# Reading an antibody interface with a cyclophilin-like protein

The target is a cyclophilin TM1367-like domain-containing protein from Alphaproteobacteria: MQKKIKIEFLNNFIIVELDNTDTAKEIWDACPIKSVTNTWGKEIYFETGIKVVKEKSAKDIINLGEIAFWVEGSSIAIGFGATPISKVDEIRLVTKANIIGKTKSDLSILEVVNSGEIVIVDRIY

The starting binder is an antibody Fv, with heavy-chain and light-chain variable domains: VH: EVQLVQSGAEVKKPGESLKISCKGSGYDVIKSSIGWVRQMPGKGLEWMGMIYFSFSETYYSEKFKVQVTISADKSISTAYLQWSSLKASDTAMYYCARMILGKGQTFDYWGQGTLVTVSS VL: DIVMTQTPLSLSVTPGQPASISCRSSQSLLDRYGPTKLHWYLQKPGQSPQLLIYEVSNRASGVPDRFSGSGSGTDFTLKISRVEAEDVGVYYCMQLRNGRATFGQGTKVEIK

Computed backbone of the complex, before any changes:
């Protein structure tokens, strides 16, 4: 059965299909997660308290729709466009991050998410 | 014009309940939070907790989380700080302060304060 | 909770002289991506606190340029290049992280 989570912001949400990675499993088990958003260019990230190790598949340039986990900051990271260190049209994270899943949700809705918002992550059954 | 207007001063006895208010106006209250700050006579500022109007999510200082209840009524743009049973040690000035989303996560506007006096 | 420690707790300054206030956090406040959420407030006698400096070094609207903030990690400083009579009051640092804030103890600044 495909595990899904909802990441909900003030007026919008996205649905994430979780991978089978150790990090994705830790996120599933930690739900519900309540946190406060931070922004960095076209990236939203927030702390979860989850401690994991960096996975072999970790990468710092991601495809639109991939949802990352920033190990060093214990944070879910959602890149939806250029960040301050991006070259051309890439989505570049500050460091290699574990990929936890993907979303087909329209990420343009994240343009209006502000730093300091409440974000809630919970399981969808 | 941004305003935070707090309810008036209170004189209470130990054991009584109390609910004080902070009403925000002149800004998008839904995109904000209200923090409550205690200042005991002659002492410094203590953050007690905060309520985000979105999801009505509250955060409490560990010191205060069992001593007070923070709540809000979105329909009237008002946050509340409430005690079920006051103690003489609750005598203090209580400030509310707002944090607006996207503005550096700071308390950029403060209420005038509500003096609470609890004496036996 | 993150503990914020200010030094000194009291400061008596001759008008026109500089003042410097230190604030230390019990944990690093570094955010690898974004600005550090370390702020300074002034409470003048008989008044509500007011925002002075936000995100370490940015002056709030209407704050004179004699006020400056600096620092990183666990160590932060507020400087007043030339103290004036209107600068009297209690200065507080505050950190905010993941919806939770803590204030330093405050530094009372007086004119000699």
């Amino acid at each position: 059965m495909q595990k899904k989570i909802k990441i909900e912001f003030l007026n919008n949400f996205i649905i994430v299909e979780l991978d089978n990675t150790d990090t994705a499993k830790e996120i599933w088990d930690a739900c519900p997660i309540k946190s406060v958003t931070n922004t960095w260019g076209k990236e939203i990230y927030f702390e979860t308290g989850i401690k994991v190790v960096k996975e072999k598949s970790a990468k710092d340039i991601i495809n639109l729709g991939e949802i990352a986990f920033w190990v060093e900051g214990s944070s879910i990271a959602i890149g939806f466009g250029a960040t301050p260190i991006s070259k051309v049209d890439e989505i570049r994270l500050v460091t290699k991050a574990n990929i936890i899943g993907k979303t087909k949700s329209d990420l343009s809705i994240l343009e209006v998410v502000n730093s300091g918002e409440i974000v809630i992550v919970d399981r969808i059954y | 014009e941004v305003q935070l207007v707090q309810s008036g001063a209170e004189v209470k006895k130990p054991g009584e309940s109390l609910k004080i208010s902070c009403k925000g106006s002149g800004y998008d209250v839904i995109k904000s939070s209200i923090g409550w700050v205690r200042q005991m006579p002659g002492k410094g500022l203590e953050w007690m907790g905060m309520i985000y109007f979105s999801f009505s999510e509250t955060y409490y200082s560990e010191k205060f989380k069992v001593q007070v209840t923070i709540s809000a009524d979105k329909s009237i743009s008002t946050a509340y700080l409430q005690w079920s049973s006051l103690k003489a040690s609750d005598t203090a000035m209580y400030y509310c302060a707002r944090m607006i989303l996207g503005k550096g996560q700071t308390f950029d506007y403060w209420g005038q304060g509500t003096l609470v006096t609890v004496s036996s | 909770d993150i503990v914020m420690t200010q030094t000194p707790l009291s400061l008596s300054v001759t008008p026109g002289q500089p003042a410097s206030i230190s604030c230390r956090s019990s944990q690093s406040l570094l955010d690898r991506y974004g600005p550090t959420k370390l702020h300074w407030y002034l409470q003048k006698p008989g008044q509500s606190p007011q925002l002075l400096i936000y995100e370490v070094s940015n002056r709030a609207s209407g704050v004179p340029d004699r006020f400056s903030g600096s620092g990183s990690g666990t160590d932060f400083t507020l400087k007043i290049s030339r103290v004036e009579a209107e600068d009297v009051g209690v200065y507080y640092c505050m950190q905010l992280r993941n919806g939770r804030a803590t204030f330093g103890q405050g530094t009372k600044v007086e004119i000699k």

The target site combines strand residues, including Glu8, Lys34 to Asn38, Trp40, Tyr45, Glu47, Trp70, Gly116 to Ile118 and Ile120, with loop residues Phe9, Leu10, Val94, Asn114 and Ser115. Numbering runs sequentially along each chain and follows no antibody convention.

All structures and binding outcomes here are computed, not measured. Each design mutates the incumbent, the best design so far, and is compared with it.

## 1. Heavy-chain Y52S

Does heavy-chain Y52S make a better binder than the starting design? No, it is predicted to make a poorer one. Serine replaces an aromatic ring in CDR-H2, but neither version docks reliably, so contacts cannot explain the loss. The starting design remains the incumbent.

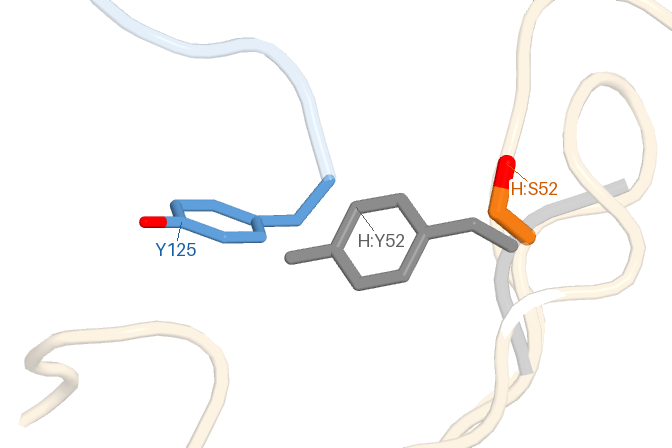
Heavy-chain Y52S, with the old binder laid onto the new pose, shows the old side chain in gray, the new in orange and target Tyr125 in blue. Here and below, any dashes link polar atoms that lie close in one sampled model; some don't hold up in repeat predictions, and the text doesn't count them.

## 2. Heavy-chain L101Q

What is the likely effect of heavy-chain L101Q? The prediction is a gain in binding. With leucine at this CDR-H3 position the antibody has no clear placement; with glutamine it settles, and the new side chain lies against target Glu117. A polar amide plausibly suits that charged neighbour better than a hydrocarbon does. This design becomes the incumbent.

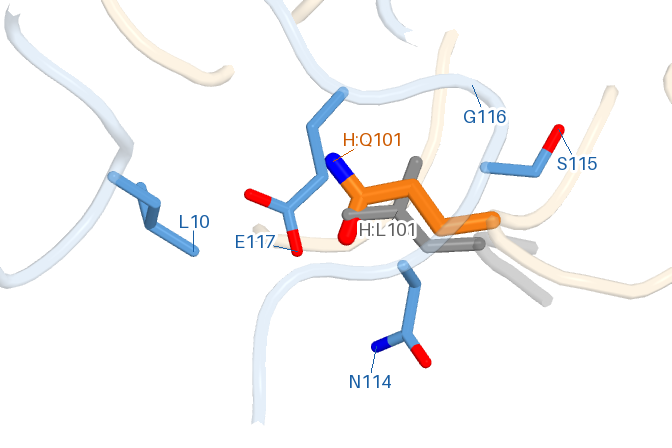
Heavy-chain L101Q appears with target Leu10 and Asn114 to Glu117.

## 3. Heavy-chain F55P

Does heavy-chain F55P compromise binding? Yes, predicted binding suffers badly. In CDR-H2, Phe55 rests on target Glu8, Phe9, Leu10, Ile118 and Ile120, a mostly hydrophobic patch. The proline variant has no dependable pose, probably because it covers less of that patch, and perhaps because it also bends the loop. Phenylalanine stays.

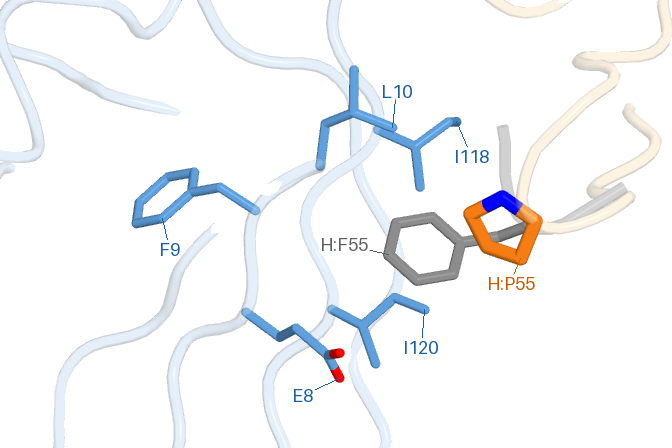
Heavy-chain F55P is laid onto the earlier pose beside target Glu8, Phe9, Leu10, Ile118 and Ile120.

## 4. Light-chain T36S

Is the light-chain T36S version a better binder than the incumbent? No, the two are modelled as about on par. Neither threonine nor serine at this CDR-L1 position touches the target consistently, so losing a methyl group seems to matter little. The incumbent keeps its threonine.

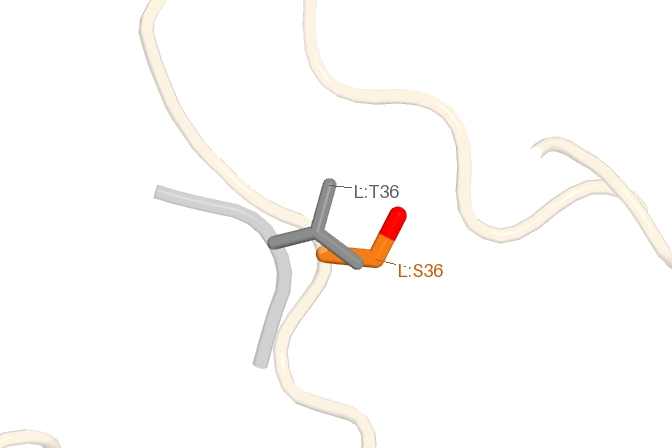
Light-chain T36S has no target residue close enough to be drawn.

## 5. Light-chain R97Y

What should we expect from light-chain R97Y? A large loss in binding is predicted. Arg97 in CDR-L3 forms a salt bridge with target Glu47, whereas the tyrosine variant cannot be placed with confidence. A neutral ring cannot pair charges with the glutamate, which is the likely cost. Arginine is retained.

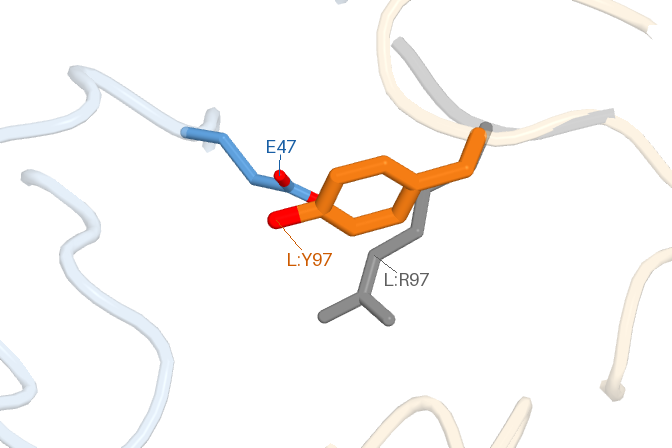
Light-chain R97Y is laid onto the earlier pose near target Glu47.

## 6. Heavy-chain F55L

Does heavy-chain F55L weaken binding? Yes, computed binding falls, though less than with proline. Phe55's seat on the patch around target Ile118 and Ile120 gives way to an uncertain pose. Leucine is hydrophobic too, which suggests that the ring's size or flat shape also matters. The incumbent stands.

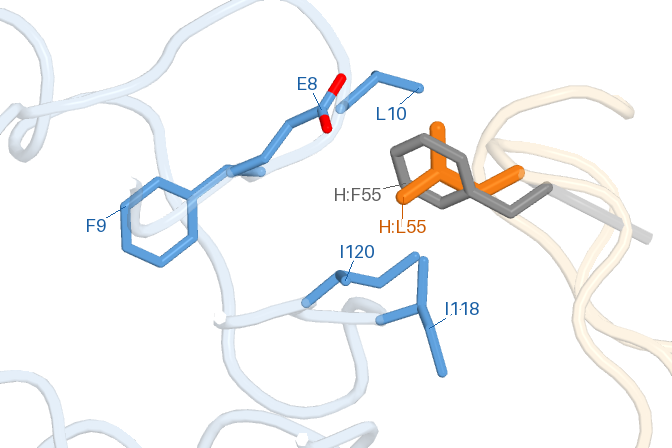
Heavy-chain F55L appears with target Glu8, Phe9, Leu10, Ile118 and Ile120.

## 7. Light-chain N98Q

Does light-chain N98Q improve on the incumbent? No, it is predicted to bind far more poorly. Asn98 in CDR-L3 hydrogen-bonds to target Ser35 and the backbone of Val36; with glutamine, no reliable complex emerges. The amide survives, but an extra methylene may carry it past its partners. Asparagine stays.

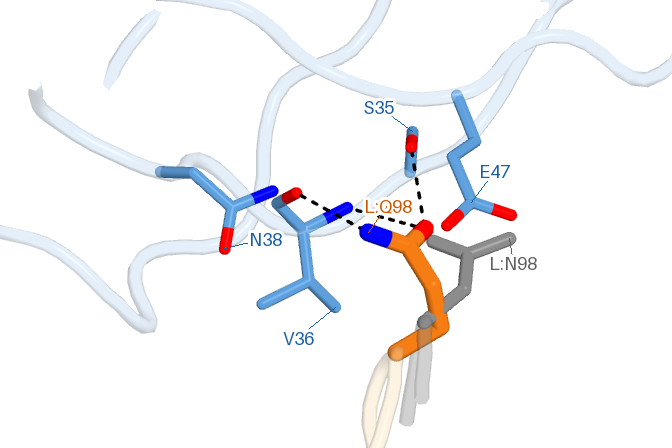
Light-chain N98Q appears with target Ser35, Val36, Asn38 and Glu47.

## 8. Heavy-chain G102A

What is heavy-chain G102A likely to do? It is expected to weaken binding greatly. Gly102 in CDR-H3 makes a backbone-to-backbone hydrogen bond with target Ser115, and alanine leaves the docking unresolved. So close an approach may allow no room for a methyl group, or may need backbone angles that favor glycine. The mutation is dropped.

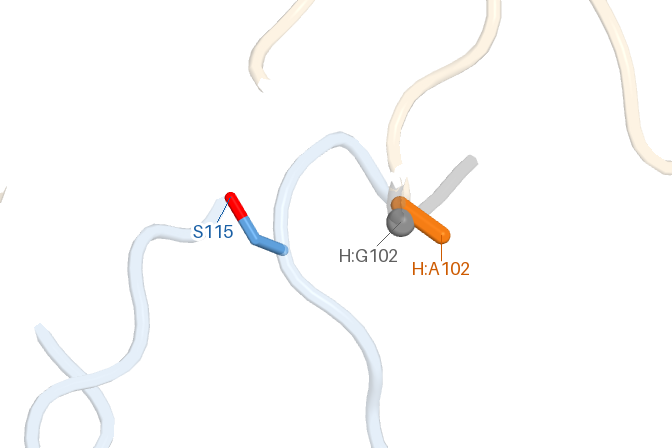
Heavy-chain G102A is laid onto the earlier pose beside target Ser115.

## 9. Heavy-chain G102T

Is binding compromised by heavy-chain G102T? Yes, severely, according to the prediction. Glycine's backbone bond to target Ser115 gives way to no trustworthy pose. Threonine offers a hydroxyl, but its branching next to the backbone probably crowds or strains the loop. Glycine remains.

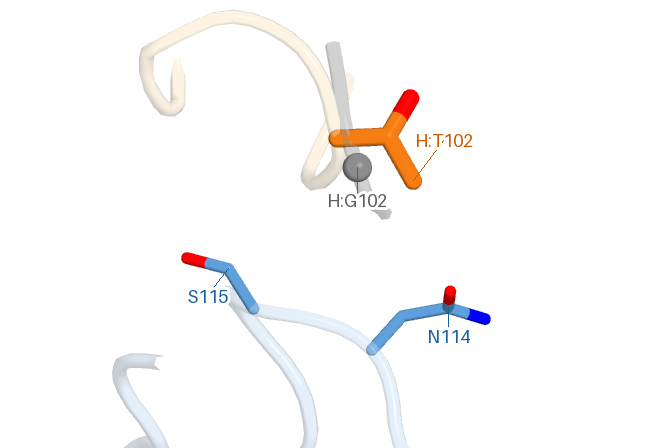
Heavy-chain G102T is laid onto the earlier pose beside target Asn114 and Ser115.

## 10. Heavy-chain G102H

Is the heavy-chain G102H version a better binder than the incumbent? No, it is modelled as a much poorer one. Where glycine meets the backbone of target Ser115, histidine yields no convincing arrangement. Its ring can form hydrogen bonds, but that presumably cannot compensate for a poor fit. The incumbent is unchanged.

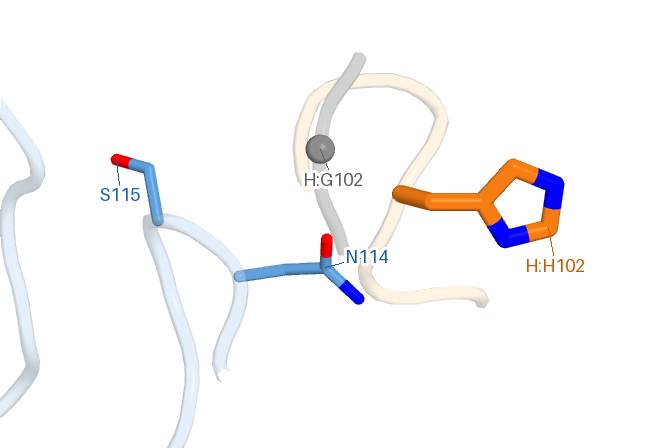
Heavy-chain G102H appears with target Asn114 and Ser115.

## 11. Light-chain N98M

What is the likely effect of light-chain N98M? Predicted binding drops steeply. Methionine lacks the amide that bonds to target Ser35 and Val36, and the antibody's placement becomes doubtful. Together with the glutamine result, this suggests a need for a short polar side chain. Asparagine is kept.

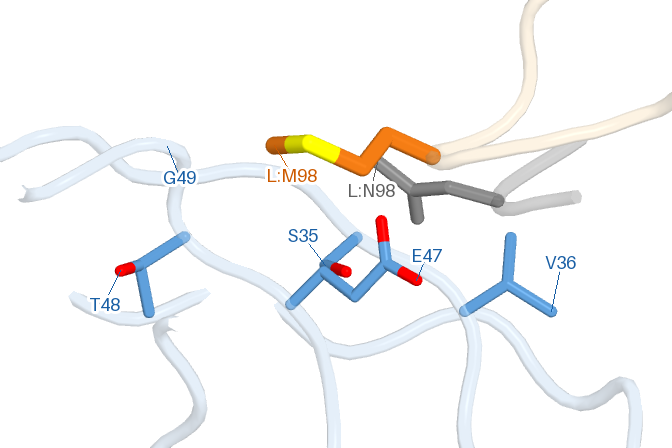
Light-chain N98M appears with target Ser35, Val36 and Glu47 to Gly49.

## 12. Heavy-chain Q105Y

Does heavy-chain Q105Y compromise binding? Yes, the computed loss is large. Gln105 in CDR-H3 hydrogen-bonds to target Asn38 and Ser115 and lies against Gly116, while the tyrosine variant finds no secure pose. A bulky, rigid ring probably cannot bridge those partners as the flexible amide does. Glutamine stays.

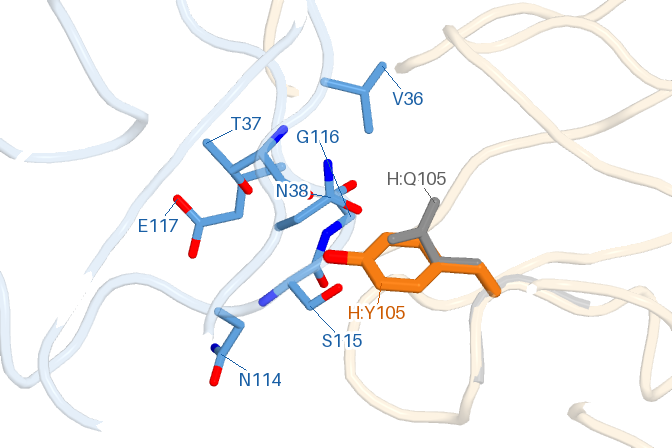
Heavy-chain Q105Y is laid onto the earlier pose among target Val36 to Asn38 and Asn114 to Glu117.

## 13. Light-chain R32F

Does light-chain R32F make a better binder than the incumbent? Yes, it is predicted to bind better. Arg32 in CDR-L1 leans on target Val94, whereas phenylalanine meets Trp70. An uncharged aromatic ring plausibly suits this hydrophobic area better than arginine does. R32F joins heavy-chain L101Q in the incumbent.

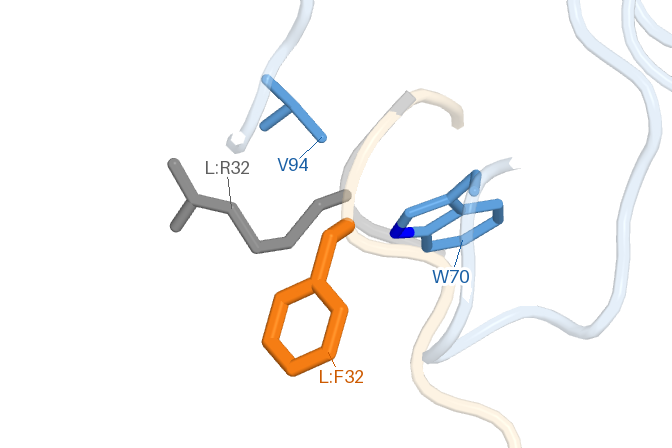
Light-chain R32F appears with target Trp70 and Val94.

## 14. Light-chain Y33P

What should we expect from light-chain Y33P? A gain in binding is predicted. Tyr33 in CDR-L1 touches target Trp40, Glu43, Tyr45, Trp70 and Val94, and hydrogen-bonds to Glu43. Proline gives up Glu43 but keeps the other contacts, including a backbone hydrogen bond to Trp40.

Nearby, light-chain Asp31 trades its earlier hydrogen bond and packing with target Tyr45 for a bond through its own backbone. Proline may hold the loop in a shape that suits this surface. The mutation is carried forward.

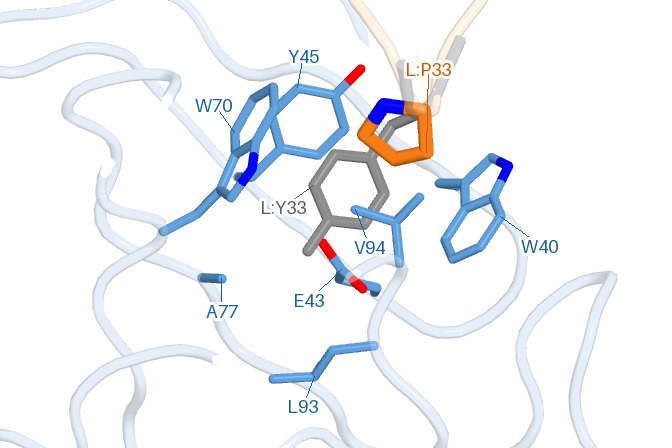
Light-chain Y33P appears with target residues including Trp40, Glu43, Tyr45, Trp70 and Val94.

## 15. Heavy-chain E57V

Does heavy-chain E57V weaken binding? It does not; predicted binding strengthens. Glu57 in CDR-H2 touches target Lys34 and Ile118 and forms a salt bridge with the lysine. Valine keeps only the Ile118 contact, so the contacts alone do not explain the gain. Perhaps a nonpolar neighbour suits Ile118, and the salt bridge barely repays the cost of stripping water from its charges. This design becomes the incumbent.

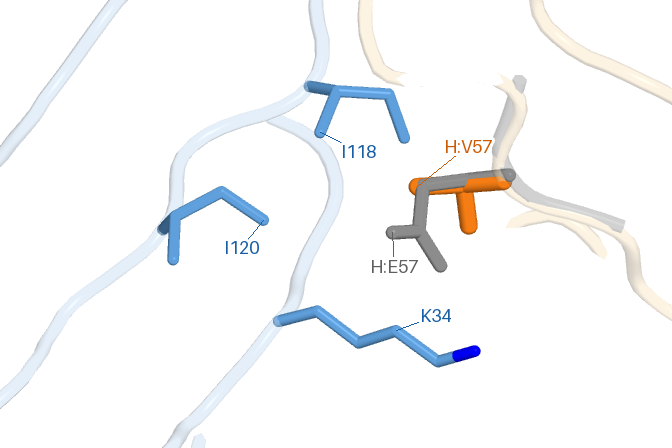
Heavy-chain E57V appears with target Lys34, Ile118 and Ile120.

## 16. Heavy-chain G102L

Does heavy-chain G102L improve on the incumbent? No, it is predicted to bind far more poorly. The backbone bond to target Ser115 disappears, and leucine only grazes Asn114. Heavy-chain Gln101 loses its hydrogen bond to target Asn114, and light-chain Asp31 its backbone bond to target Tyr45, although heavy-chain Lys31 now reaches target Leu10. The added bulk seems to disturb the wider interface. Glycine stays.

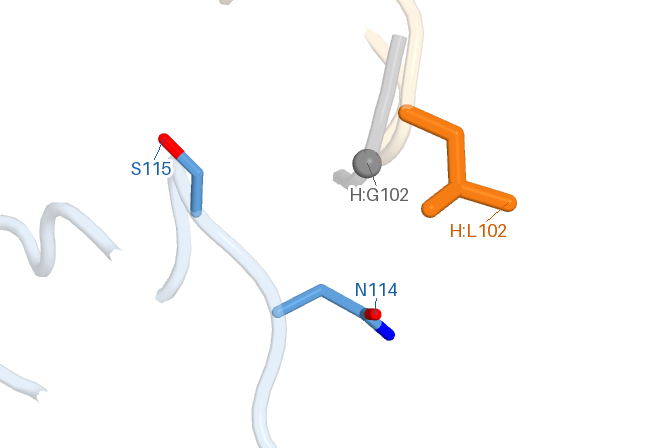
Heavy-chain G102L appears with target Asn114 and Ser115.

## What does this target want?

The best design combines heavy-chain L101Q+E57V with light-chain R32F+Y33P. It has a confidently modelled interface and is predicted to bind far better than the start.

Its sequence is: VH: EVQLVQSGAEVKKPGESLKISCKGSGYDVIKSSIGWVRQMPGKGLEWMGMIYFSFSVTYYSEKFKVQVTISADKSISTAYLQWSSLKASDTAMYYCARMIQGKGQTFDYWGQGTLVTVSS VL: DIVMTQTPLSLSVTPGQPASISCRSSQSLLDFPGPTKLHWYLQKPGQSPQLLIYEVSNRASGVPDRFSGSGSGTDFTLKISRVEAEDVGVYYCMQLRNGRATFGQGTKVEIK

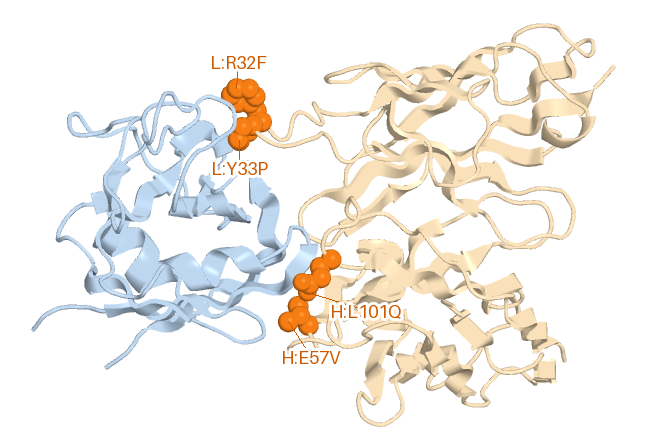
The final complex shows the target in pale blue, the binder in pale orange and the side chains that differ from the start as orange spheres.

On the heavy chain, the predictions favor hydrophobic cover around target Ile118, supplied by aromatic Tyr52 and Phe55 and by the smaller Val57. In CDR-H3 they favor amides: Gln101 against target Asn114 and Glu117, and Gln105 bonding to target Thr37, Asn38 and Ser115. Between them, Gly102 meets the target backbone directly.

On the light chain, they favor nonpolar Phe32 and Pro33 at the patch formed by target Trp40, Tyr45, Trp70 and Val94, with Phe32 resting on Val94 in the final model. They also favor positive Arg97 opposite target Glu47, and the short amide of Asn98 beside target Ser35 and Val36.

The predictions argue against adding a side chain at heavy-chain 102, removing the aromatic rings at heavy-chain 52 or 55, lengthening light-chain 98, or putting tyrosine at heavy-chain 105 or light-chain 97.